# Binding along the last strand of a universal stress protein

A phenylalanine on the target's last strand lay at the heart of this site, where a helix and a strand of the binder converged. The target was a universal stress protein from Bacillota, and its partner was a 94-residue minibinder.

Target sequence: MKKILVPIDGSAASQKAAEKGVELAKLFNSELTFIHVIYIPDTVGHTKYGIYMEYDFKEMKEKMIATGTKFVDSFLEGLDLNGVAVEKLIVTGQPYEEILAAAEDGKFDLIVMGRRGFSKVKRFFVGSVTQRVISDSPCPVFIVLE

Starting binder sequence: SVEEAEEKLAEFFRKDVGGLKTEEDEKELRLAARRMAYYLSGEPDPDEDNSATQFFLSEKGVAYQNESGKLTFESEDFDPEDFDPEDFITIKVP

Here is the predicted structure of the unmutated complex.
């Protein structure tokens, strides 16, 4: 086990996932990558209104990434990362797509994530992001206990 | 080695669930750890019949699910209608 991917969104579930990811990384001397996906609906990126919308969209994405970077930095301060090789990945898009793409492209060995915390749609169901990642992951997935 | 990885994963899962009540549940926990360890090694598991794709582990017991979605419980004391995935850690091995 060399590369562990931990999706985070600031929820209690993602905090538990991060803590378990750190524990596993120490146990196996693994590199730990935290991915934070800033959701952008498809309708924001698609416009028939021309160049002006495209220019504003780029500036909006830059601001969102800057805010997301501050979030990830603050999130990592709460973790005991001593002796762990850590990488950060802040991206925009559909969370499940970006998590799966990162896992495949980065050749990750394990995804550690929470059962909920990526969607507010239904409180009685497994989160839609988690459900999609479990279904399509190219590597093992460990869903932590809340 | 694969065996070392299996042992480390089994201990990690056992610690996370807070212990197990039966030898049968312990066997299934180790099967989940074994499947993950072999997958990560890239070596074929000589004993794999490849029916289980998900494992649900808790101190209450162990369940697993095959490719058809059929859920199997090792303990007869565990009522399937009381199964709530939120009470379990979940391990998926592709």
């Amino acid at each position: 086990m060399k590369k562990i991917l931990v999706p985070i969104d600031g929820s209690a579930a993602s905090q538990k996932a991060a803590e378990k990811g750190v524990e596993l990384a120490k146990l196996f001397n693994s590199e730990l990558t935290f991915i934070h996906v800033i959701y952008i609906p498809d309708t924001v990126g698609h416009t028939k209104y021309g160049i002006y919308m495209e220019y504003d969209f780029k500036e909006m994405k830059e601001k969102m990434i800057a805010t997301g970077t501050k979030f990830v930095d603050s999130f990592l301060e709460g973790l005991d990362l001593n002796g762990v090789a850590v990488e950060k990945l802040i991206v925009t898009g559909q969370p499940y797509e970006e998590i799966l793409a990162a896992a495949e492209d980065g050749k990750f060995d394990l995804i550690v994530m929470g059962r909920r915390g990526f969607s507010k749609v239904k409180r009685f169901f497994v989160g839609s992001v988690t459900q999609r990642v479990i279904s399509d992951s190219p590597c093992p997935v460990f869903i932590v206990l809340e | 080695s694969v065996e070392e990885a299996e042992e480390k994963l089994a201990e990690f899962f056992r610690k996370d669930v807070g212990g197990l009540k039966t030898e049968e549940d312990e066997k299934e926990l180790r099967l989940a750890a074994r499947r993950m360890a072999y997958y990560l090694s890239g070596e074929p598991d000589p004993d794999e019949d490849n029916s289980a794709t998900q494992f649900f582990l808790s101190e209450k017991g162990v369940a697993y699910q095959n490719e058809s979605g059929k859920l199997t419980f090792e303990s007869e004391d565990f009522d399937p209608e009381d199964f709530d995935p939120e009470d379990f850690i979940t391990i998926k091995v592709p």

That phenylalanine was target Phe142. The binder's third strand paired with the backbone on either side of it, the first helix lay against target residues from Lys20 to Phe28, and the second helix reached target Pro140. All structures and binding effects here were computed, and none was tested by experiment. Each variant was made from the running best binder and compared with it.

## The third strand and its preceding loop

Changing binder Phe88 to Ala, just before the third strand, was predicted to impair binding severely. The phenylalanine had only grazed target Arg115 and Leu145, yet without it the binder could not be placed reliably. Such light contacts did not explain the loss; the ring may have supported the binder's own loop.

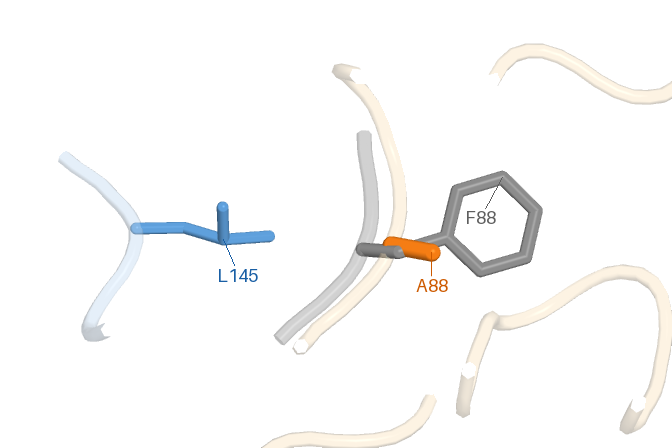
Phe88 to Ala near target Leu145, with the old side chain in gray, the new one in orange and target residues in blue. Dashes in these pictures mark polar contacts in a single prediction; some don't hold up in repeat predictions, and the text doesn't count them.

Pro85 to Gln, in the same loop, had a neutral predicted effect and was not kept. Both residues hydrogen-bonded to target Arg115 through their backbone, which probably made the side chain less important.

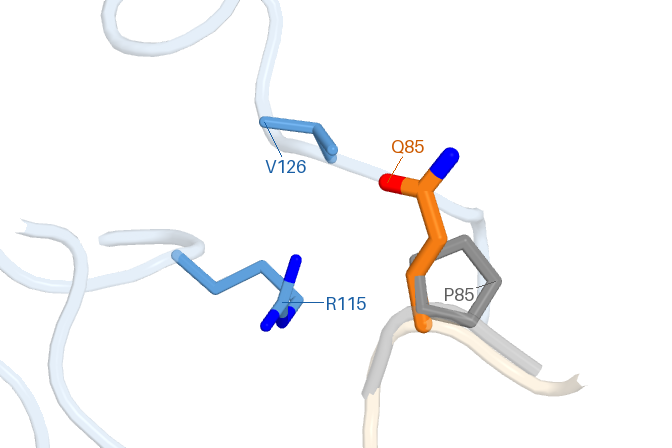
Pro85 to Gln, with target Arg115 and Val126.

On the third strand, Ile89 to Val left predicted binding about the same. Valine, one carbon smaller but still branched and nonpolar, preserved the packing against target Phe142 and Leu145. The starting design remained the running best.

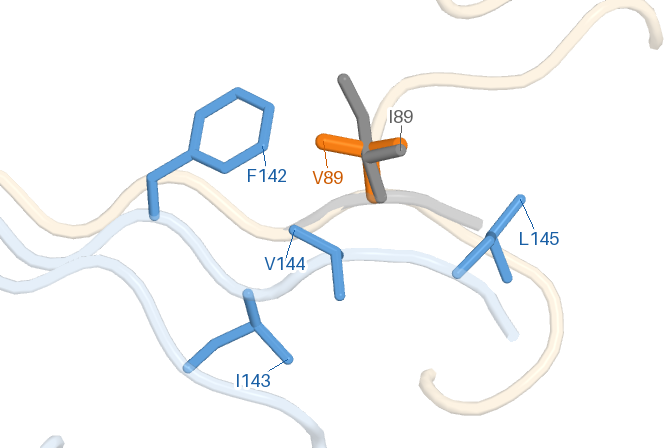
Ile89 to Val beside target residues Phe142 through Leu145.

Next along the strand, Thr90 to Ile was predicted to improve binding and gave a new running best. Threonine's hydrogen bond to target Arg115 disappeared, but isoleucine kept the backbone pairing and packing with target Ile143 and also reached target Phe125. Binder Phe56 now met Phe125 too. The larger hydrophobic cluster apparently outweighed both the lost bond and a new approach between like charges, binder Glu86 and target Glu146.

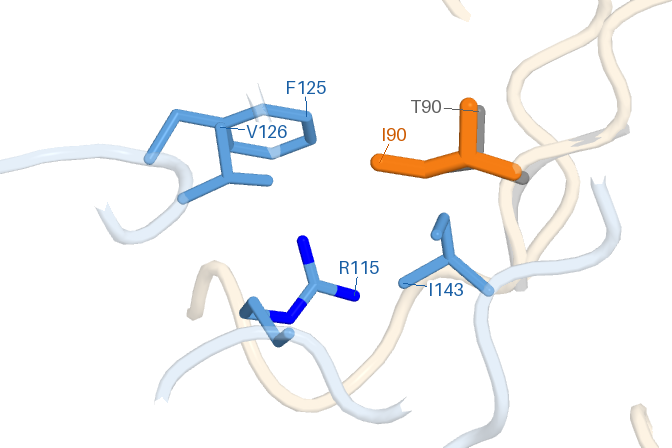
Thr90 to Ile among target Arg115, Phe125, Val126 and Ile143.

## Around target Pro140 and Phe142

For Tyr39 to Leu, in the binder's second helix, the predicted effect was strongly negative. Tyrosine had rested on target Pro140 and hydrogen-bonded to the backbone of target Pro138. Leucine kept the packing but had no hydroxyl for the bond, and binder Ile91 lost contact with target Phe142. The tyrosine may therefore have helped position more than its own helix.

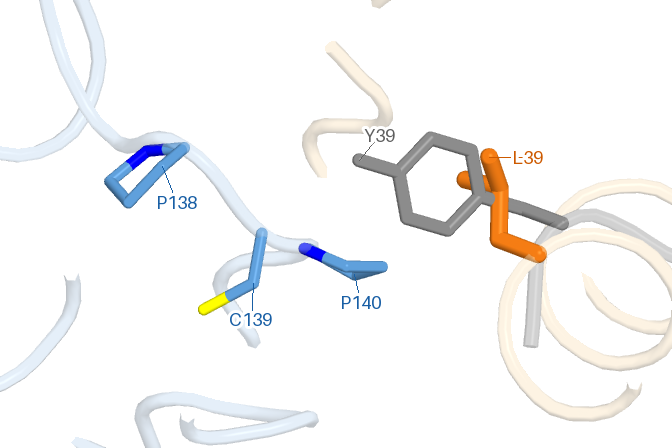
Tyr39 to Leu, with target Pro138, Cys139 and Pro140.

Back on the third strand, Ile89 to Gln was predicted to impair binding. Glutamine still lay against target Phe142 and Leu145, while a salt bridge between binder Glu86 and target Lys122 was lost. Since valine had been tolerated, the likely problem was a polar amide against a nonpolar surface.

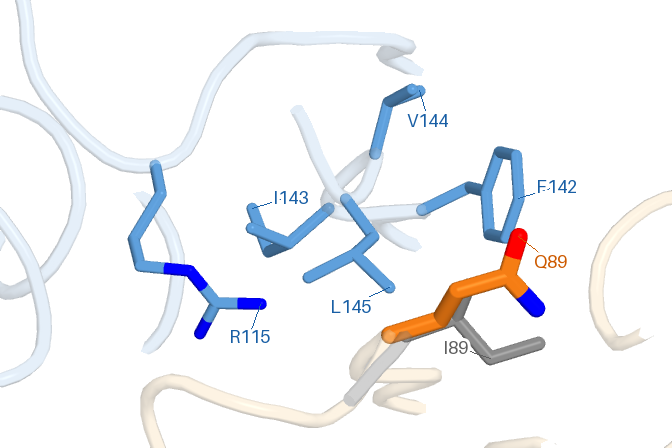
Ile89 to Gln, with target Arg115, Phe142 and Leu145.

Ile91 to Leu, two residues along, had a negative predicted effect, so the running best stood. Either isomer touched target Phe142, but binder Met36 lost its contact with target Pro140, and the Glu86 bridge again vanished. Isoleucine branches close to the backbone and favors strands, so it may have held this segment in a better position.

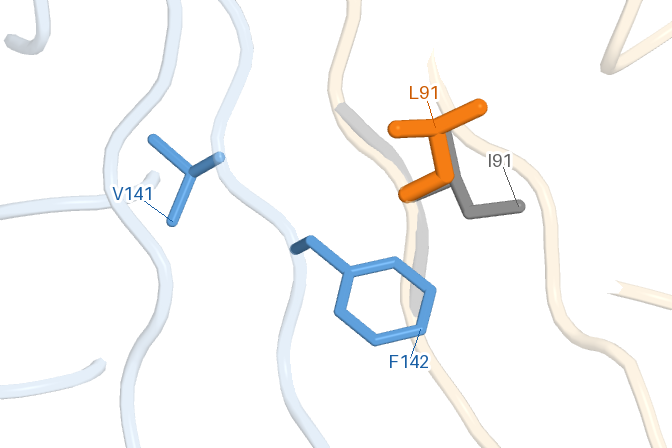
Ile91 to Leu beside target Val141 and Phe142.

## The helices and an outlying loop

Two first-helix edits, Ala5 to Ser and Asp16 to Gln, were together predicted to improve binding, and both were carried forward. Position 5 only brushed target Phe28 before and after. At position 16, a salt bridge to target Lys20 became a hydrogen bond, with packing retained. That was the clearer change at the interface, but neither edit was tried alone, so neither could be credited.

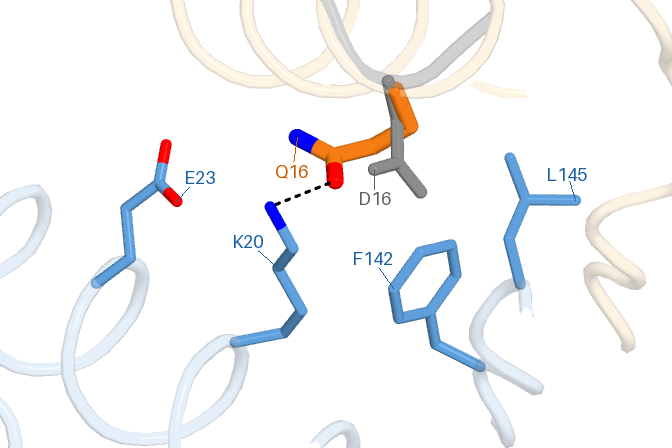
Asp16 to Gln, with target Lys20, Glu23, Phe142 and Leu145.

Combining Leu9 to Phe in the first helix with Tyr39 to Ala in the second was predicted to impair binding. Phe9 kept leucine's contact with target Phe28 and added target Met1. Ala39 still touched target Pro140 but lacked the bond to Pro138, and binder Phe12 lost contact with target Lys20. The missing tyrosine was a plausible cause, given the earlier leucine variant, though Phe9's share was unknown.

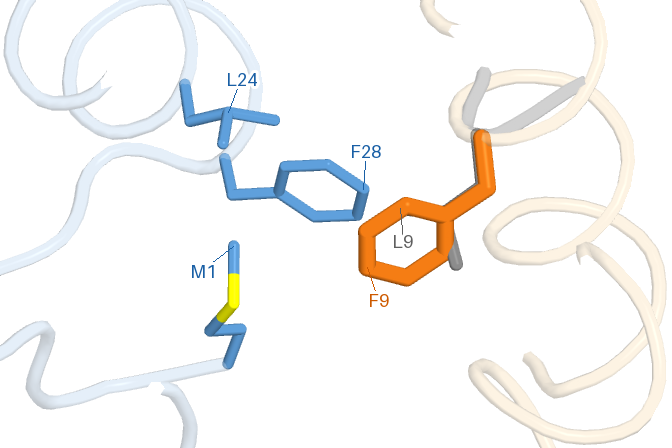
Leu9 to Phe among target Met1, Leu24 and Phe28.

Lys70 to Tyr, in a binder loop, made little difference to predicted binding and was set aside. Neither side chain formed a lasting contact with the target.

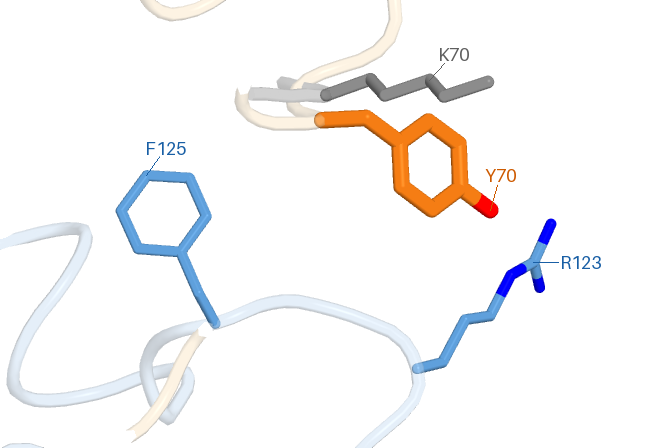
Lys70 to Tyr, with target Arg123 and Phe125.

In the first helix, the predicted effect of Phe12 to Trp was neutral. Tryptophan retained contacts with target Lys20, Glu23, Leu24 and Phe142, reached Leu27 and hydrogen-bonded to Glu23. Elsewhere, binder Leu71 left target Phe125, and binder Glu86 was no longer close to target Glu146. The gains and losses may have canceled, and Phe12 stayed.

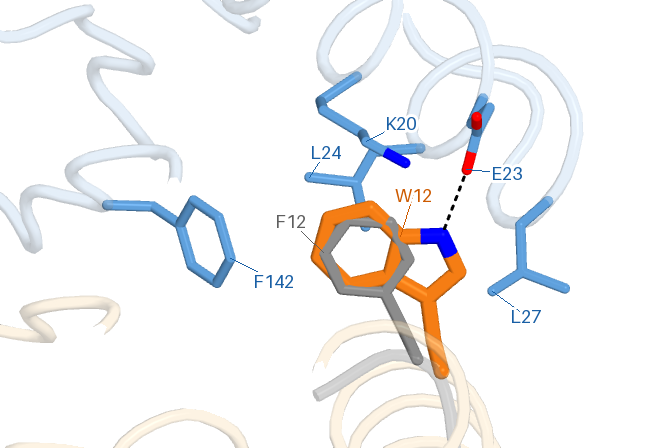
Phe12 to Trp among target Lys20, Glu23, Leu24, Leu27 and Phe142.

Leu40 to Phe in the second helix, paired with Lys70 to Arg in the loop, left predicted binding essentially unchanged. Phenylalanine met target Met1 and Asp109 just as leucine had, and position 70 still found no steady partner. Neither edit was kept.

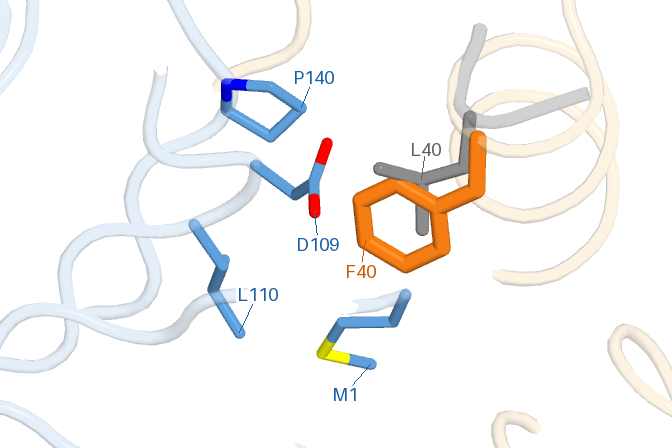
Leu40 to Phe, with target Met1, Asp109, Leu110 and Pro140.

## The first helix alongside the third strand

A variant with Leu9 to Phe in the helix and Lys92 to Gln in the strand had a negative predicted effect. Phe9 again added target Met1 to its Phe28 contact. Gln92 preserved backbone pairing with target Val141 and packing on target Ile134, but lost lysine's hydrogen bond to the Ile134 backbone. Binder Leu71 also left target Phe125. The missing bond may have mattered, but Phe9 had now appeared in two unfavorable pairs and could not be cleared.

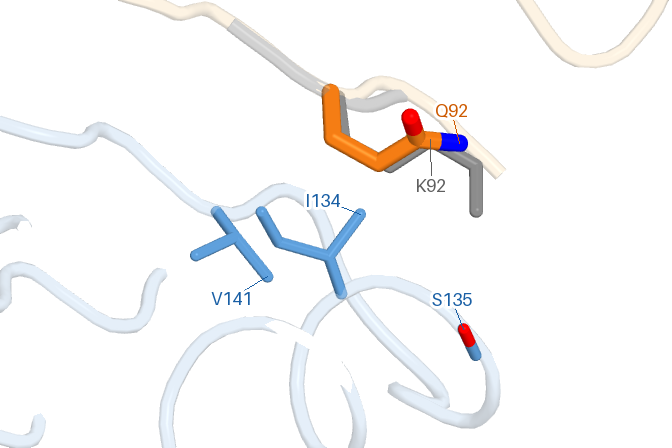
Lys92 to Gln beside target Ile134, Ser135 and Val141.

Ser5 to Leu in the helix, together with Ile91 to Trp in the strand, was predicted to impair binding greatly. No reliable bound arrangement emerged, so the new contacts were unknown. Ser5 had scarcely reached target Phe28, whereas Ile91 had sat directly on target Phe142. Crowding by the bulky tryptophan was a reasonable but unproven explanation.

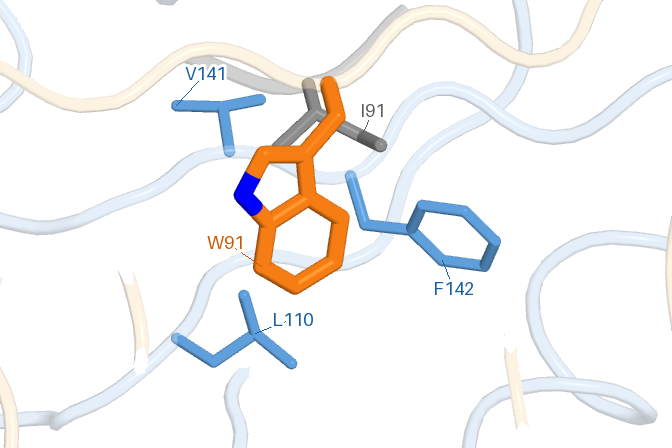
Ile91 to Trp, with target Leu110, Val141 and Phe142.

With Phe12 to His in the helix, the predicted effect was sharply negative. Histidine kept target Glu23, Leu24 and Phe142 as neighbors but lost Lys20, and binder Gln16 lost its hydrogen bond to that lysine. New contacts, from Gln16 to target Phe142 and from binder Ile89 to target Val144, did not compensate. Given the tolerance for tryptophan, this patch seemed to need a larger, more hydrophobic ring than histidine's.

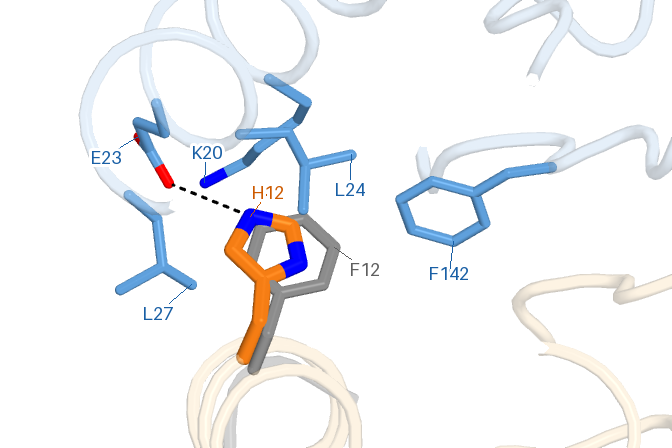
Phe12 to His among target Lys20, Glu23, Leu24, Leu27 and Phe142.

## Around target Arg115 and Phe125

The loop edits Glu74 to Ala and Phe88 to Tyr had a positive predicted effect and entered the running best together. Position 74 made no steady target contact in either form. Phe88 by this stage had a backbone hydrogen bond to target Arg115, which tyrosine kept. Binder Phe12 lost contact with target Lys20, as did binder Leu71 with target Phe125. The contacts did not explain the gain, and neither edit was isolated.

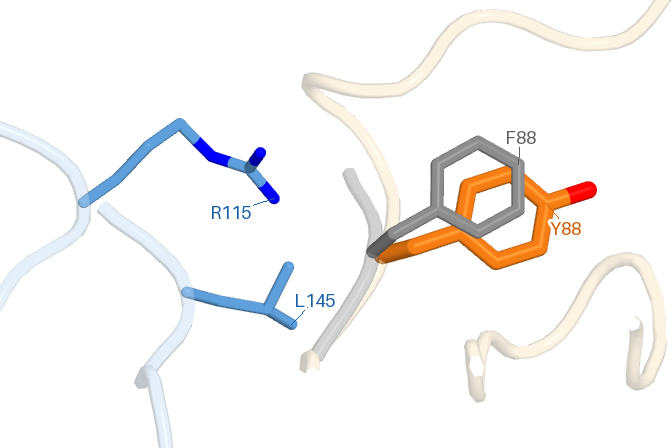
Phe88 to Tyr, with target Arg115 and Leu145.

Phe56 to Ala in the first strand, with Ile90 to Val in the third, was predicted to impair binding, and the pair was dropped. Ala56 still touched target Phe125, while Val90 kept its packing and backbone bond with target Ile143 but no longer reached Phe125. Both edits removed nonpolar bulk near that ring, probably weakening the cluster around it.

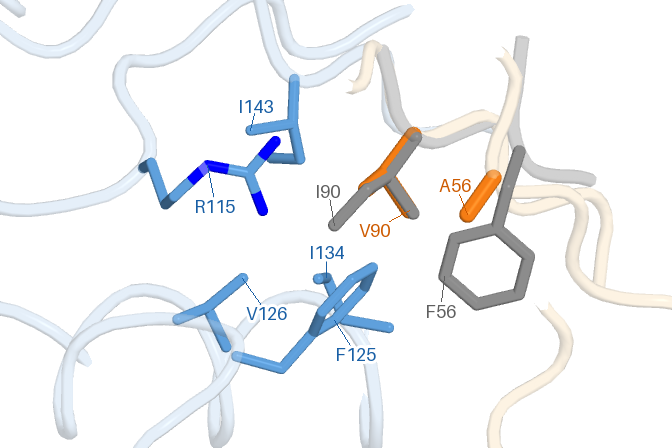
Ile90 to Val and Phe56 to Ala, with target Arg115, Phe125, Val126, Ile134 and Ile143.

## The whole interface

The best design overall carried Ala5 to Ser, Asp16 to Gln, Glu74 to Ala, Phe88 to Tyr and Thr90 to Ile. Together these edits were predicted to improve binding greatly over the start, and the interface was modeled with confidence.

Final binder sequence: SVEESEEKLAEFFRKQVGGLKTEEDEKELRLAARRMAYYLSGEPDPDEDNSATQFFLSEKGVAYQNESGKLTFASEDFDPEDFDPEDYIIIKVP

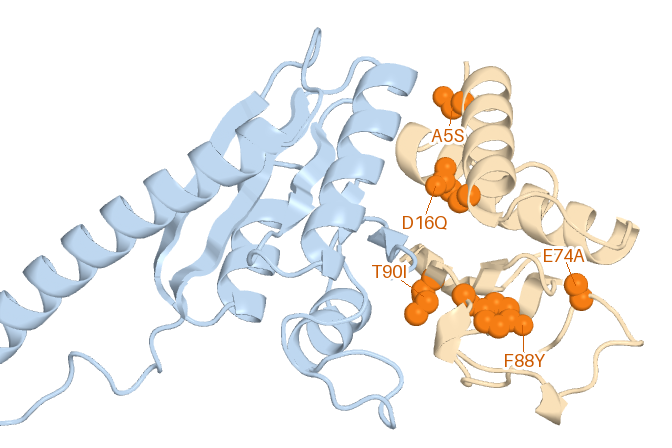
The final complex, with the target in pale blue, the binder in pale orange and side chains that differ from the start as orange spheres.

The predictions favored a binder strand paired with target Val141 and Ile143 and lined with branched hydrophobic side chains. That meant Ile or Val at 89, Ile at 90 reaching target Phe125 alongside binder Phe56, and Ile at 91 against target Phe142. On the helices, they favored Phe or Trp at 12 and Tyr at 39, able to bond to the target's backbone. Support for Ser5 with Gln16, for Ala74 with Tyr88, and for retaining Leu9, Phe56 and Lys92 came only from paired edits.

The predictions disfavored His at 12, Leu at 39, Ala at 88, Gln at 89 and Leu at 91, as well as Trp at 91 within a pair. Larger side chains at 12, 40 and 70 brought no predicted benefit. The one gain traceable to a single edit came from placing a nonpolar side chain between target Phe125 and Ile143 while preserving the strand pairing.